Mutating a nanobody against a DUF1795 domain protein

The target was a DUF1795 domain-containing protein from a Phycisphaerae bacterium.

Target sequence: MSRTLAALLVCSSGLAAVAGRQSAGRLRFERNGFSIQALEGQPGDAPYTALMMFLPPSKGFAPNVNVVIQPYAGTIDEYAALSKKQFVAGKFKLIREAKVGKVGVLFEYSGRLQGRQLRWYARAILRGDKVYLVTATATKDQWAGVSGKLKACVDSFEIGKGEAPAAPASK

Starting nanobody, numbered sequentially along the chain: EVQLVESGGGQVETGGSLRLSCQASGSSSLILLMAWFRQRPGKEREFVATILINMFIPTYGSSVKGRFTISRDNAKSTVYLQMNSLKPEDTAVYYCYAVEGVRRSWGQGTQVTVSS

Here is the predicted structure of the unmutated complex.
């Protein structure tokens, strides 16, 4: 008689909880006149490029901003220290370093790569087991003309708290 | 369009070492990252290691972390994979991979065989 309806409570609920977190946001590029639903994917333990944005090219190079997400276990201070070792290994010149909030670092650096003199402005921001690396790139000759726009783009990057108000309903 | 040429594959005993190289040429824009993937017999291609060309930190797949090291020589447009403490499970075709803007390019692959 005391039949176990509790067995029926089992738990497709674990699966429902998984579904309840899907909150892909709409990406809006209002200056460029479009928006698109974000493409969701979990690429395992490899870093991946989540976003590429380009300014018009000149002399064969398009200034750009990209967002790379990489797995990382450690602190932002350790990340910054390791990054500086990578600048030395790559023969890049560090121009400026600054903290960004509690878990971010900003680097501006330069160097020669693939036959071009380049400038970079990048923020790395730690959240959970990932770093979000947001990097602006242009040639040295382009930098004076585009750096304000590129830096403003990079500096506008924010990590959300996973809360839904920016995400469109799943349509 | 970038072309990728791998070298350094071969046969080695368990516990041994090999160093793979991948030279990139023909790039018309900036290469953003280079990586190594592998395909073990009967398995899907899997991530091994990557380095963003201006990236702060290399990233490794969990099965190779601590044993494999990715490095680069920017003057030669070359990326290396140093493989130490090799195991029979590391037997695979190793592919170089590059991202140039929105284009993705693969090398033809180089065979690595680790004997017992």
């Amino acid at each position: 008689m005391s039949r176990t309806l509790a067995a029926l409570l089992v738990c497709s609920s674990g699966l429902a909880a998984v579904a309840g977190r899907q909150s892909a946001g709409r990406l809006r590029f209002e200056r460029n006149g479009f928006s698109i639903q974000a493409l969701e994917g979990q690429p395992g333990d490899a870093p991946y490029t989540a976003l590429m944005m380009f300014l018009p090219p000149s002399k064969g190079f398009a200034p750009n901003v990209n967002v790379v997400i990489q797995p990382y276990a450690g602190t932002i201070d350790e990340y910054a220290a390791l990054s500086k070792k990578q600048f030395v290994a790559g023969k890049f010149k560090l121009i400026r370093e600054a903290k960004v909030g509690k878990v971010g670092v900003l680097f501006e650096y330069s160097g020669r790569l693939q036959g071009r003199q380049l400038r970079w402005y990048a923020r790395a921001i730690l959240r959970g087991d990932k770093v979000y690396l947001v990097t602006a790139t242009a040639t040295k000759d382009q930098w004076a003309g585009v750096s304000g726009k590129l830096k403003a783009c990079v500096d506008s990057f924010e990590i959300g708290k996973g809360e839904a108000p920016a995400a469109p309903a799943s349509k | 369009e970038v072309q990728l040429v791998e070298s350094g594959g071969g046969q080695v005993e368990t516990g041994g070492s090999l160093r793979l190289s991948c030279q990139a040429s023909g790039s018309s824009s900036l290469i953003l990252l280079m990586a190594w993937f592998r395909q073990r017999p009967g398995k899907e291609r899997e991530f091994v290691a990557t380095i963003l060309i201006n990236m702060f930190i290399p990233t490794y797949g969990s099965s190779v972390k601590g044993r494999f090291t990715i490095s680069r020589d920017n003057a030669k447009s070359t990326v290396y994979l140093q493989m130490n403490s090799l195991k029979p499970e590391d037997t695979a075709v190793y592919y170089c991979y590059a991202v140039e803007g929105v284009r993705r390019s693969w090398g033809q692959g180089t065979q690595v065989t680790v004997s017992s």

Every structure and every effect on binding described here was computed, not measured.

Under L30K and I57L, predicted binding to the target was worse. In the starting nanobody, Leu30 in CDR1 lay against target Phe61, Leu113, Gln114 and Leu118. Ile57 in CDR2 met target Tyr72, Tyr79 and Leu82, and its backbone hydrogen-bonded to target Gln70. The mutant could not be placed reliably. A charged lysine may have suited its greasy surroundings poorly, though the reshaped side chain at 57 could also have contributed.

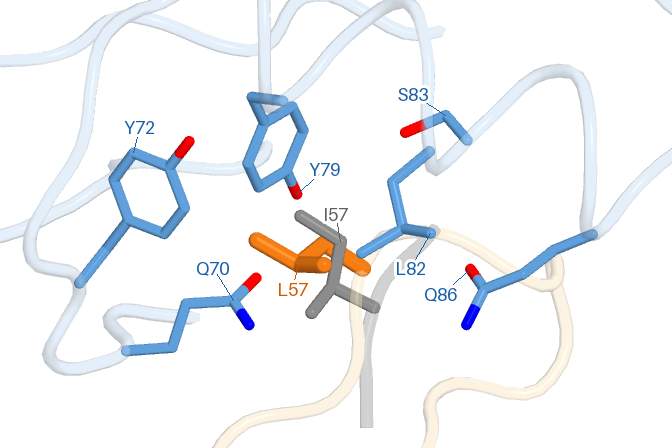
I57L near target Tyr72, Tyr79 and Leu82, with the old side chain gray, the new one orange and target residues blue. Only one of the repeated predictions is pictured each time, with dashes for its possible hydrogen bonds; the text counts only contacts that most of the models share.

As a result of L30F and N54D, predicted affinity decreased. Asn54 in CDR2 had made a backbone hydrogen bond to target Tyr109. This mutant also lacked a trustworthy bound structure, so crowding at 30 and an unwelcome charge at 54 were only possible explanations. The starting design remained the parent sequence.

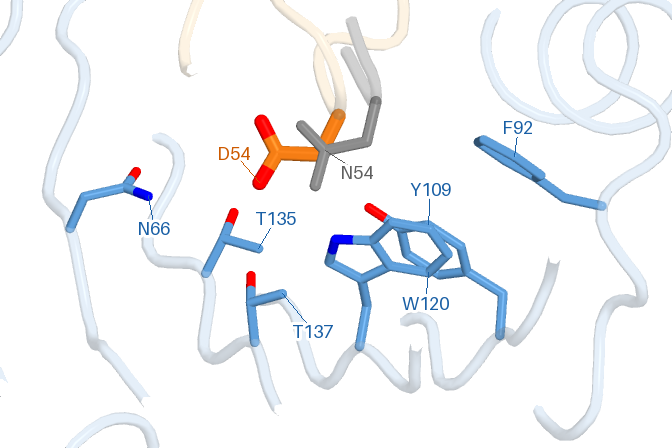
N54D beside target Phe92, Tyr109 and Trp120.

Predicted affinity for the mutant carrying L52I and F56G, both in CDR2, went up. Phe56 had nestled among target Tyr79, Ser83, Phe87, Phe107, Tyr109 and Leu133, whereas glycine only grazed that area. Ile52 had a lighter hold on target Val68 than leucine had. Elsewhere, binder Ser29 gained a backbone hydrogen bond to target Gln114, and binder Leu32 moved from target Met52 to Thr49. These contacts did not readily explain the gain; perhaps glycine let the loop settle more comfortably. Both mutations entered the parent sequence.

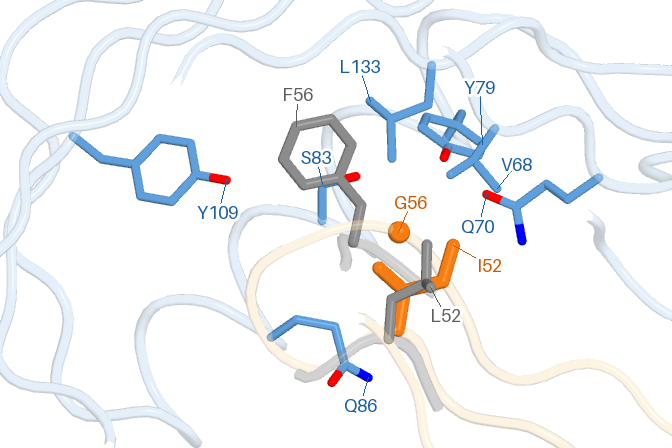
F56G and L52I with target Val68, Tyr79, Ser83 and Leu133.

Adding G56D and R104K was expected to make binding much weaker. Arg104 in CDR3 had no lasting contact with the target, while Gly56 sat close to target Tyr79, Ser83 and Leu133. No dependable binding position emerged. The cost of shielding aspartate's charge from water seemed the likelier cause, but the mutations were not separated.

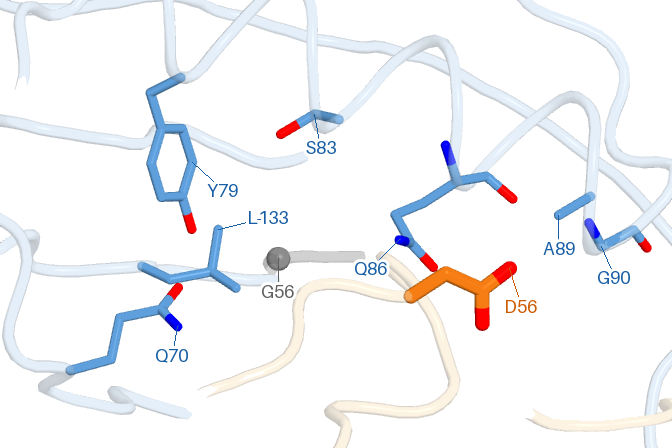
G56D laid onto the parent's pose, near target Tyr79, Ser83 and Gln86.

With G56K and T59V, the nanobody was predicted to rank far below the parent sequence as a binder. Thr59 in CDR2 had rested on target Pro47. Valine removed its hydroxyl, and lysine put a long, charged side chain where there had been none. The mutant's placement was uncertain, but mutants with either charge at 56 had now fared badly.

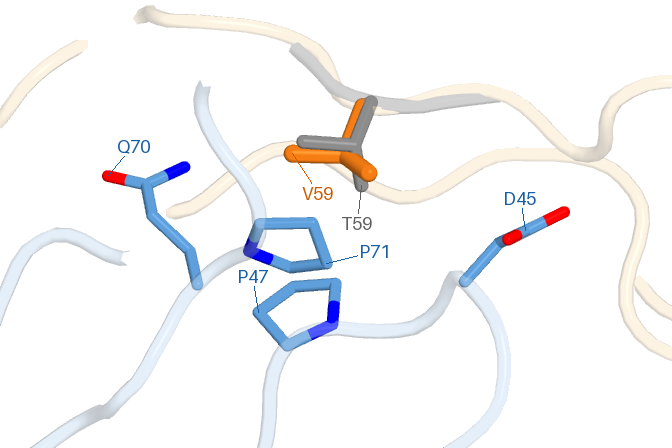
T59V laid onto the parent's pose, near target Pro47, Gln70 and Pro71.

Under T50R and I52L, modelled binding was worse, and the nanobody sat differently on the target. Thr50 in CDR2 had touched target Pro47, whereas Arg50 reached target Gly90 and hydrogen-bonded to its backbone. The restored Leu52 met target Phe92, away from Val68. Arginine may have been too large for the original site, and its new bond apparently did not repay the move.

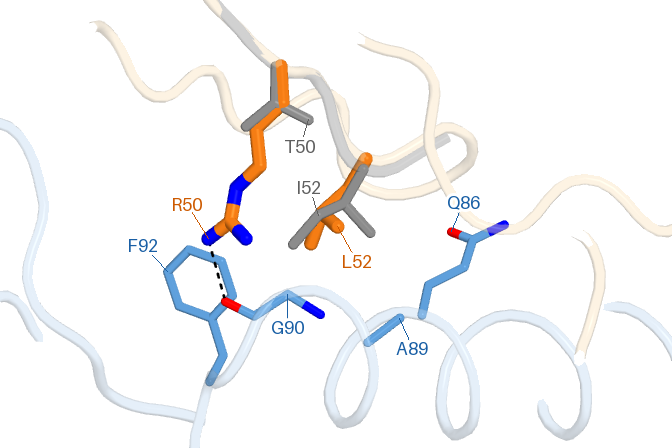
I52L and T50R near target Gly90 and Phe92, with the old binder laid onto the new pose.

As a result of S29L and L33I in CDR1, computed affinity increased. Leu33 had made no consistent contact, but Ile33 leaned on target Pro47 and Tyr48, suggesting that branching nearer the backbone suited these rings. Leu29 only brushed target Gln114, and the hydrogen bonds to that residue from binder positions 27 and 29 disappeared. Binder Pro58 gained contact with target Gln86. The pair was carried forward.

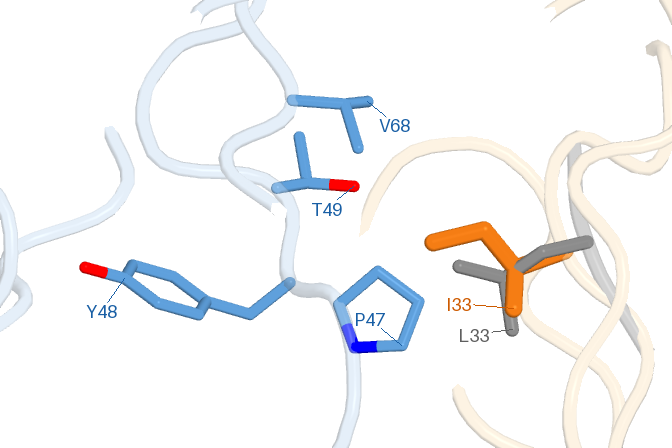
L33I beside target Pro47, Tyr48 and Thr49.

Predicted affinity for the L30F and I31Q mutant went down sharply. Phe30 kept leucine's contacts with target Leu113 and Leu118 and added Phe61 and Arg116, but left Gln114. Ile31 in CDR1 had held target Gln114 through packing and a backbone hydrogen bond, while Gln31 merely skimmed target Met52 and Asn66. Losing that anchor plausibly outweighed anything the aromatic ring added.

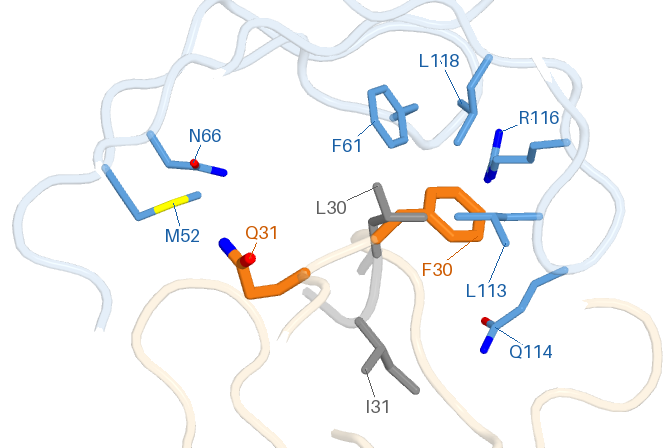
L30F and I31Q with target Met52, Phe61, Leu113 and Gln114.

Adding N54P and V102Y was predicted to make binding tighter. Val102 in CDR3 had scarcely reached the target. The larger Tyr102 lay against target Thr49, Leu51 and Met52 and hydrogen-bonded to the Met52 backbone. Pro54 gave up asparagine's hydrogen bond to target Tyr109 but fitted against Phe92, Tyr109 and Trp120, an aromatic setting that suits proline's nonpolar ring. Binder Ser27 and Leu29 also formed hydrogen bonds to target Gln114. Either mutation could have driven the gain, and both joined the parent sequence.

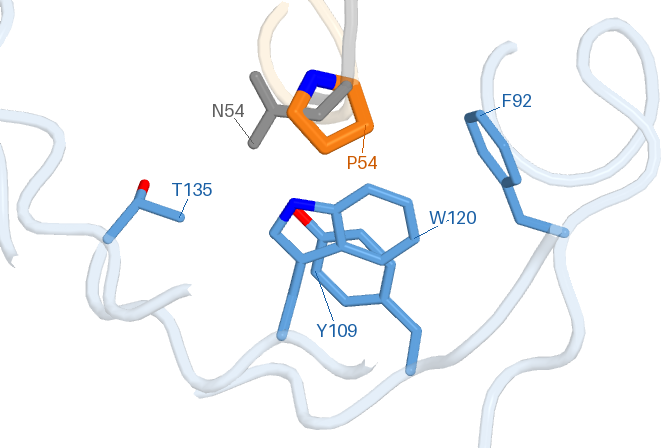
N54P among target Phe92, Tyr109 and Trp120.

With G56Q and T59L, the nanobody ranked far below the parent sequence in predicted binding. Gln56 pressed against target Gln86 and Leu59 against target Gln70, where their predecessors had made only faint contact. However, binder Met55 lost target Ser83, and binder Ile57 lost both target Tyr72 and its backbone hydrogen bond to Gln70. The extra bulk seemed to dislodge neighboring parts of CDR2.

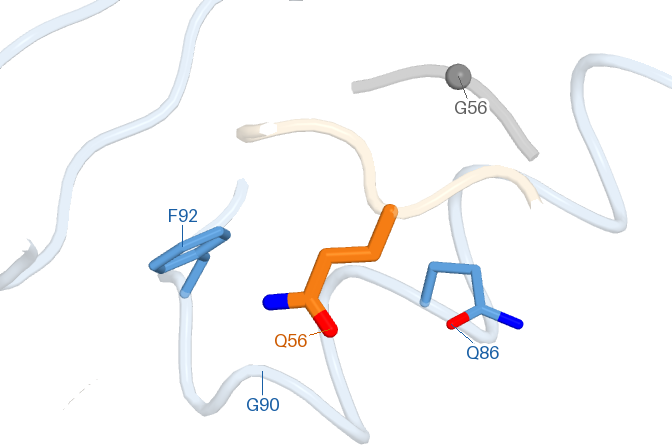
G56Q near target Gln86, Gly90 and Phe92, with the old binder laid onto the new pose.

Under I57M and P58T in CDR2, predicted binding was better. Met57 kept isoleucine's contacts with target Tyr72, Tyr79 and Leu82 but lacked the backbone bond to Gln70. Thr58 touched target Gln86 more lightly than proline had, and binder Pro54 and Met55 lost some aromatic contacts. These losses did not account for the improvement, although a more flexible side chain and backbone might have relieved strain. This mutant became the parent sequence.

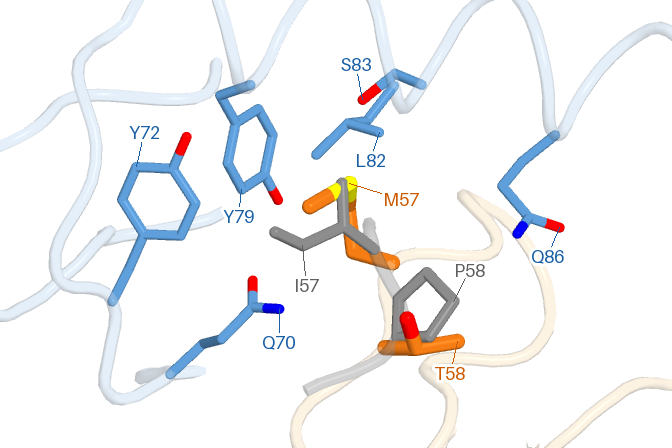
I57M and P58T with target Tyr72, Tyr79, Leu82 and Gln86.

As a result of L32Y and G56N, modelled affinity decreased greatly. Tyr32 in CDR1 kept leucine's contact with target Asn66 and added hydrogen bonds to target Asn64 and Thr137. Gly56 had bonded to target Gln86 through its own backbone; Asn56 bonded to that residue's backbone and also touched target Phe92. Binder Asn74 lost its bond to target Gly90. The contacts left the size of the drop unexplained, but new hydrogen bonds need not help, since polar groups must give up water to form them.

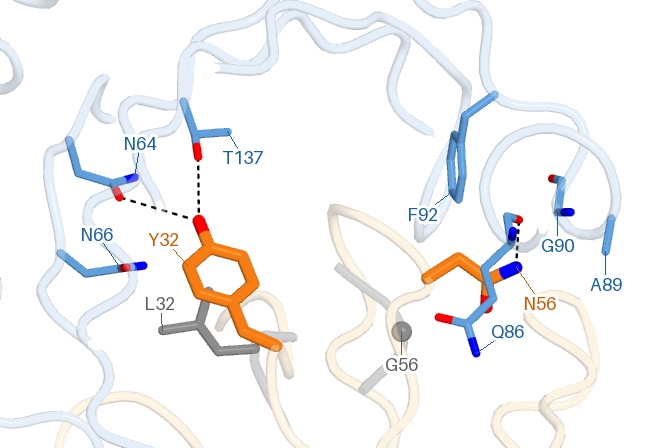
L32Y and G56N with target Asn64, Asn66, Gln86 and Thr137.

Predicted affinity for the G56Q and Y102L mutant went down steeply. Leu102 still touched target Thr49 and Met52, but lost tyrosine's contact with Leu51 and its bond to the Met52 backbone. Gln56 rested on target Gln86 without glycine's backbone hydrogen bond, and binder Met55 again parted from target Ser83. Both mutations plausibly did harm.

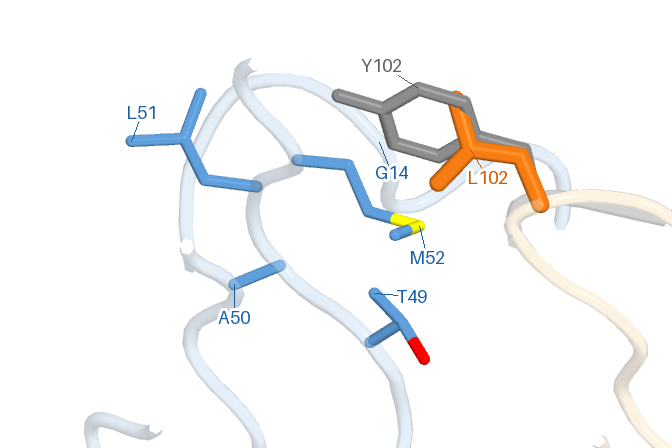
Y102L beside target Thr49, Leu51 and Met52.

Adding L29I and V99I was expected to weaken binding greatly. In the parent, Leu29 now lay against target Phe54 and made a backbone hydrogen bond to target Gln114. Ile29 did neither, while binder Ser27 lost its bond to Gln114 and binder Leu30 lost target Phe61. Position 99 in CDR3 only grazed target Thr49 with either residue, so the likelier explanation was that the altered branching at 29 unsettled CDR1.

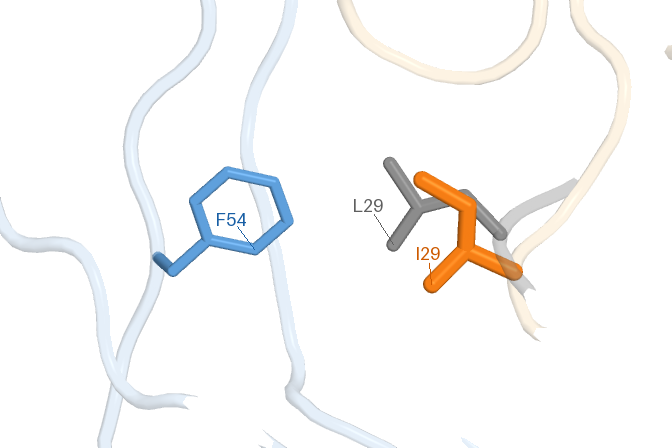
L29I beside target Phe54.

With T50I and G101R, the nanobody was predicted to rank far below the parent sequence. Ile50 touched target Pro47 as threonine had. Gly101 in CDR3 had made a backbone hydrogen bond to target Thr49, which Arg101 exchanged for contact with target Phe54. Binder Ile33 also lost target Pro47, and binder Ser27 its bond to target Gln114. The larger side chains may have shifted the loops out of place.

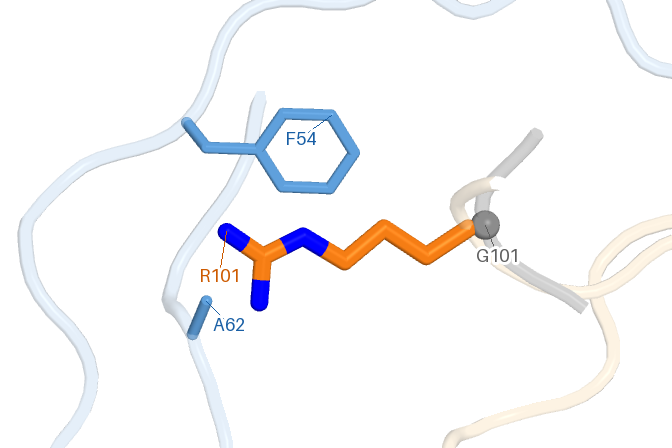
G101R near target Phe54 and Ala62, with the old binder laid onto the new pose.

The best design carried S29L, L33I, L52I, N54P, F56G, I57M, P58T and V102Y. Its predicted binding was far better than the starting nanobody's, and its interface was modelled with confidence.

Final sequence: EVQLVESGGGQVETGGSLRLSCQASGSSLLILIMAWFRQRPGKEREFVATIIIPMGMTTYGSSVKGRFTISRDNAKSTVYLQMNSLKPEDTAVYYCYAVEGYRRSWGQGTQVTVSS

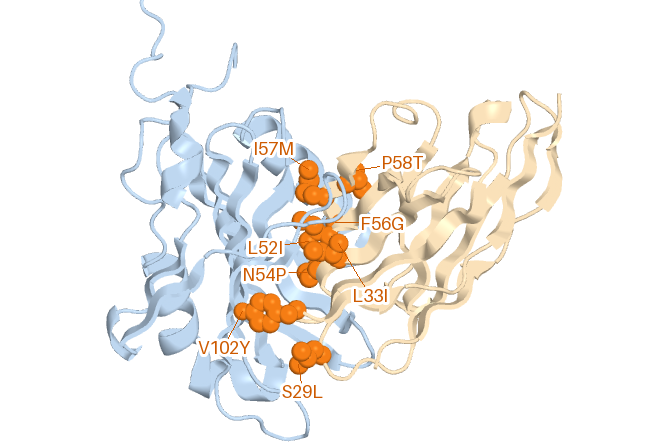
The final complex, with the target pale blue, the binder pale orange and side chains that differ from the start as orange spheres.

The predictions favored nonpolar side chains of the right shape, supported by backbone hydrogen bonds. In CDR1, that meant leucines at 29 and 30 against target Phe54, Phe61 and Leu118, Ile31 with its backbone bonded to target Gln114, and Ile33 on target Pro47 and Tyr48. In CDR2, it meant Ile52 by target Leu133, Pro54 on target Trp120, and Met57 against target Tyr72, Tyr79 and Leu82. Binder Met55 ended up among target Phe87, Phe107 and Leu133, where binder Phe56 had begun. In CDR3, the favored design had Gly101 bonded to target Thr49 and a tyrosine at 102 that could both pack and hydrogen-bond at target Met52.

Because the mutations came in pairs, these individual preferences remained inferences. The most consistent was glycine at 56, since every mutant with a charged or polar residue there ranked far worse. The predictions also disfavored mutants with arginine at 50 or 101, lysine or phenylalanine at 30, or isoleucine at 29, and they often disfavored those that gained a local contact while disturbing the surrounding loop.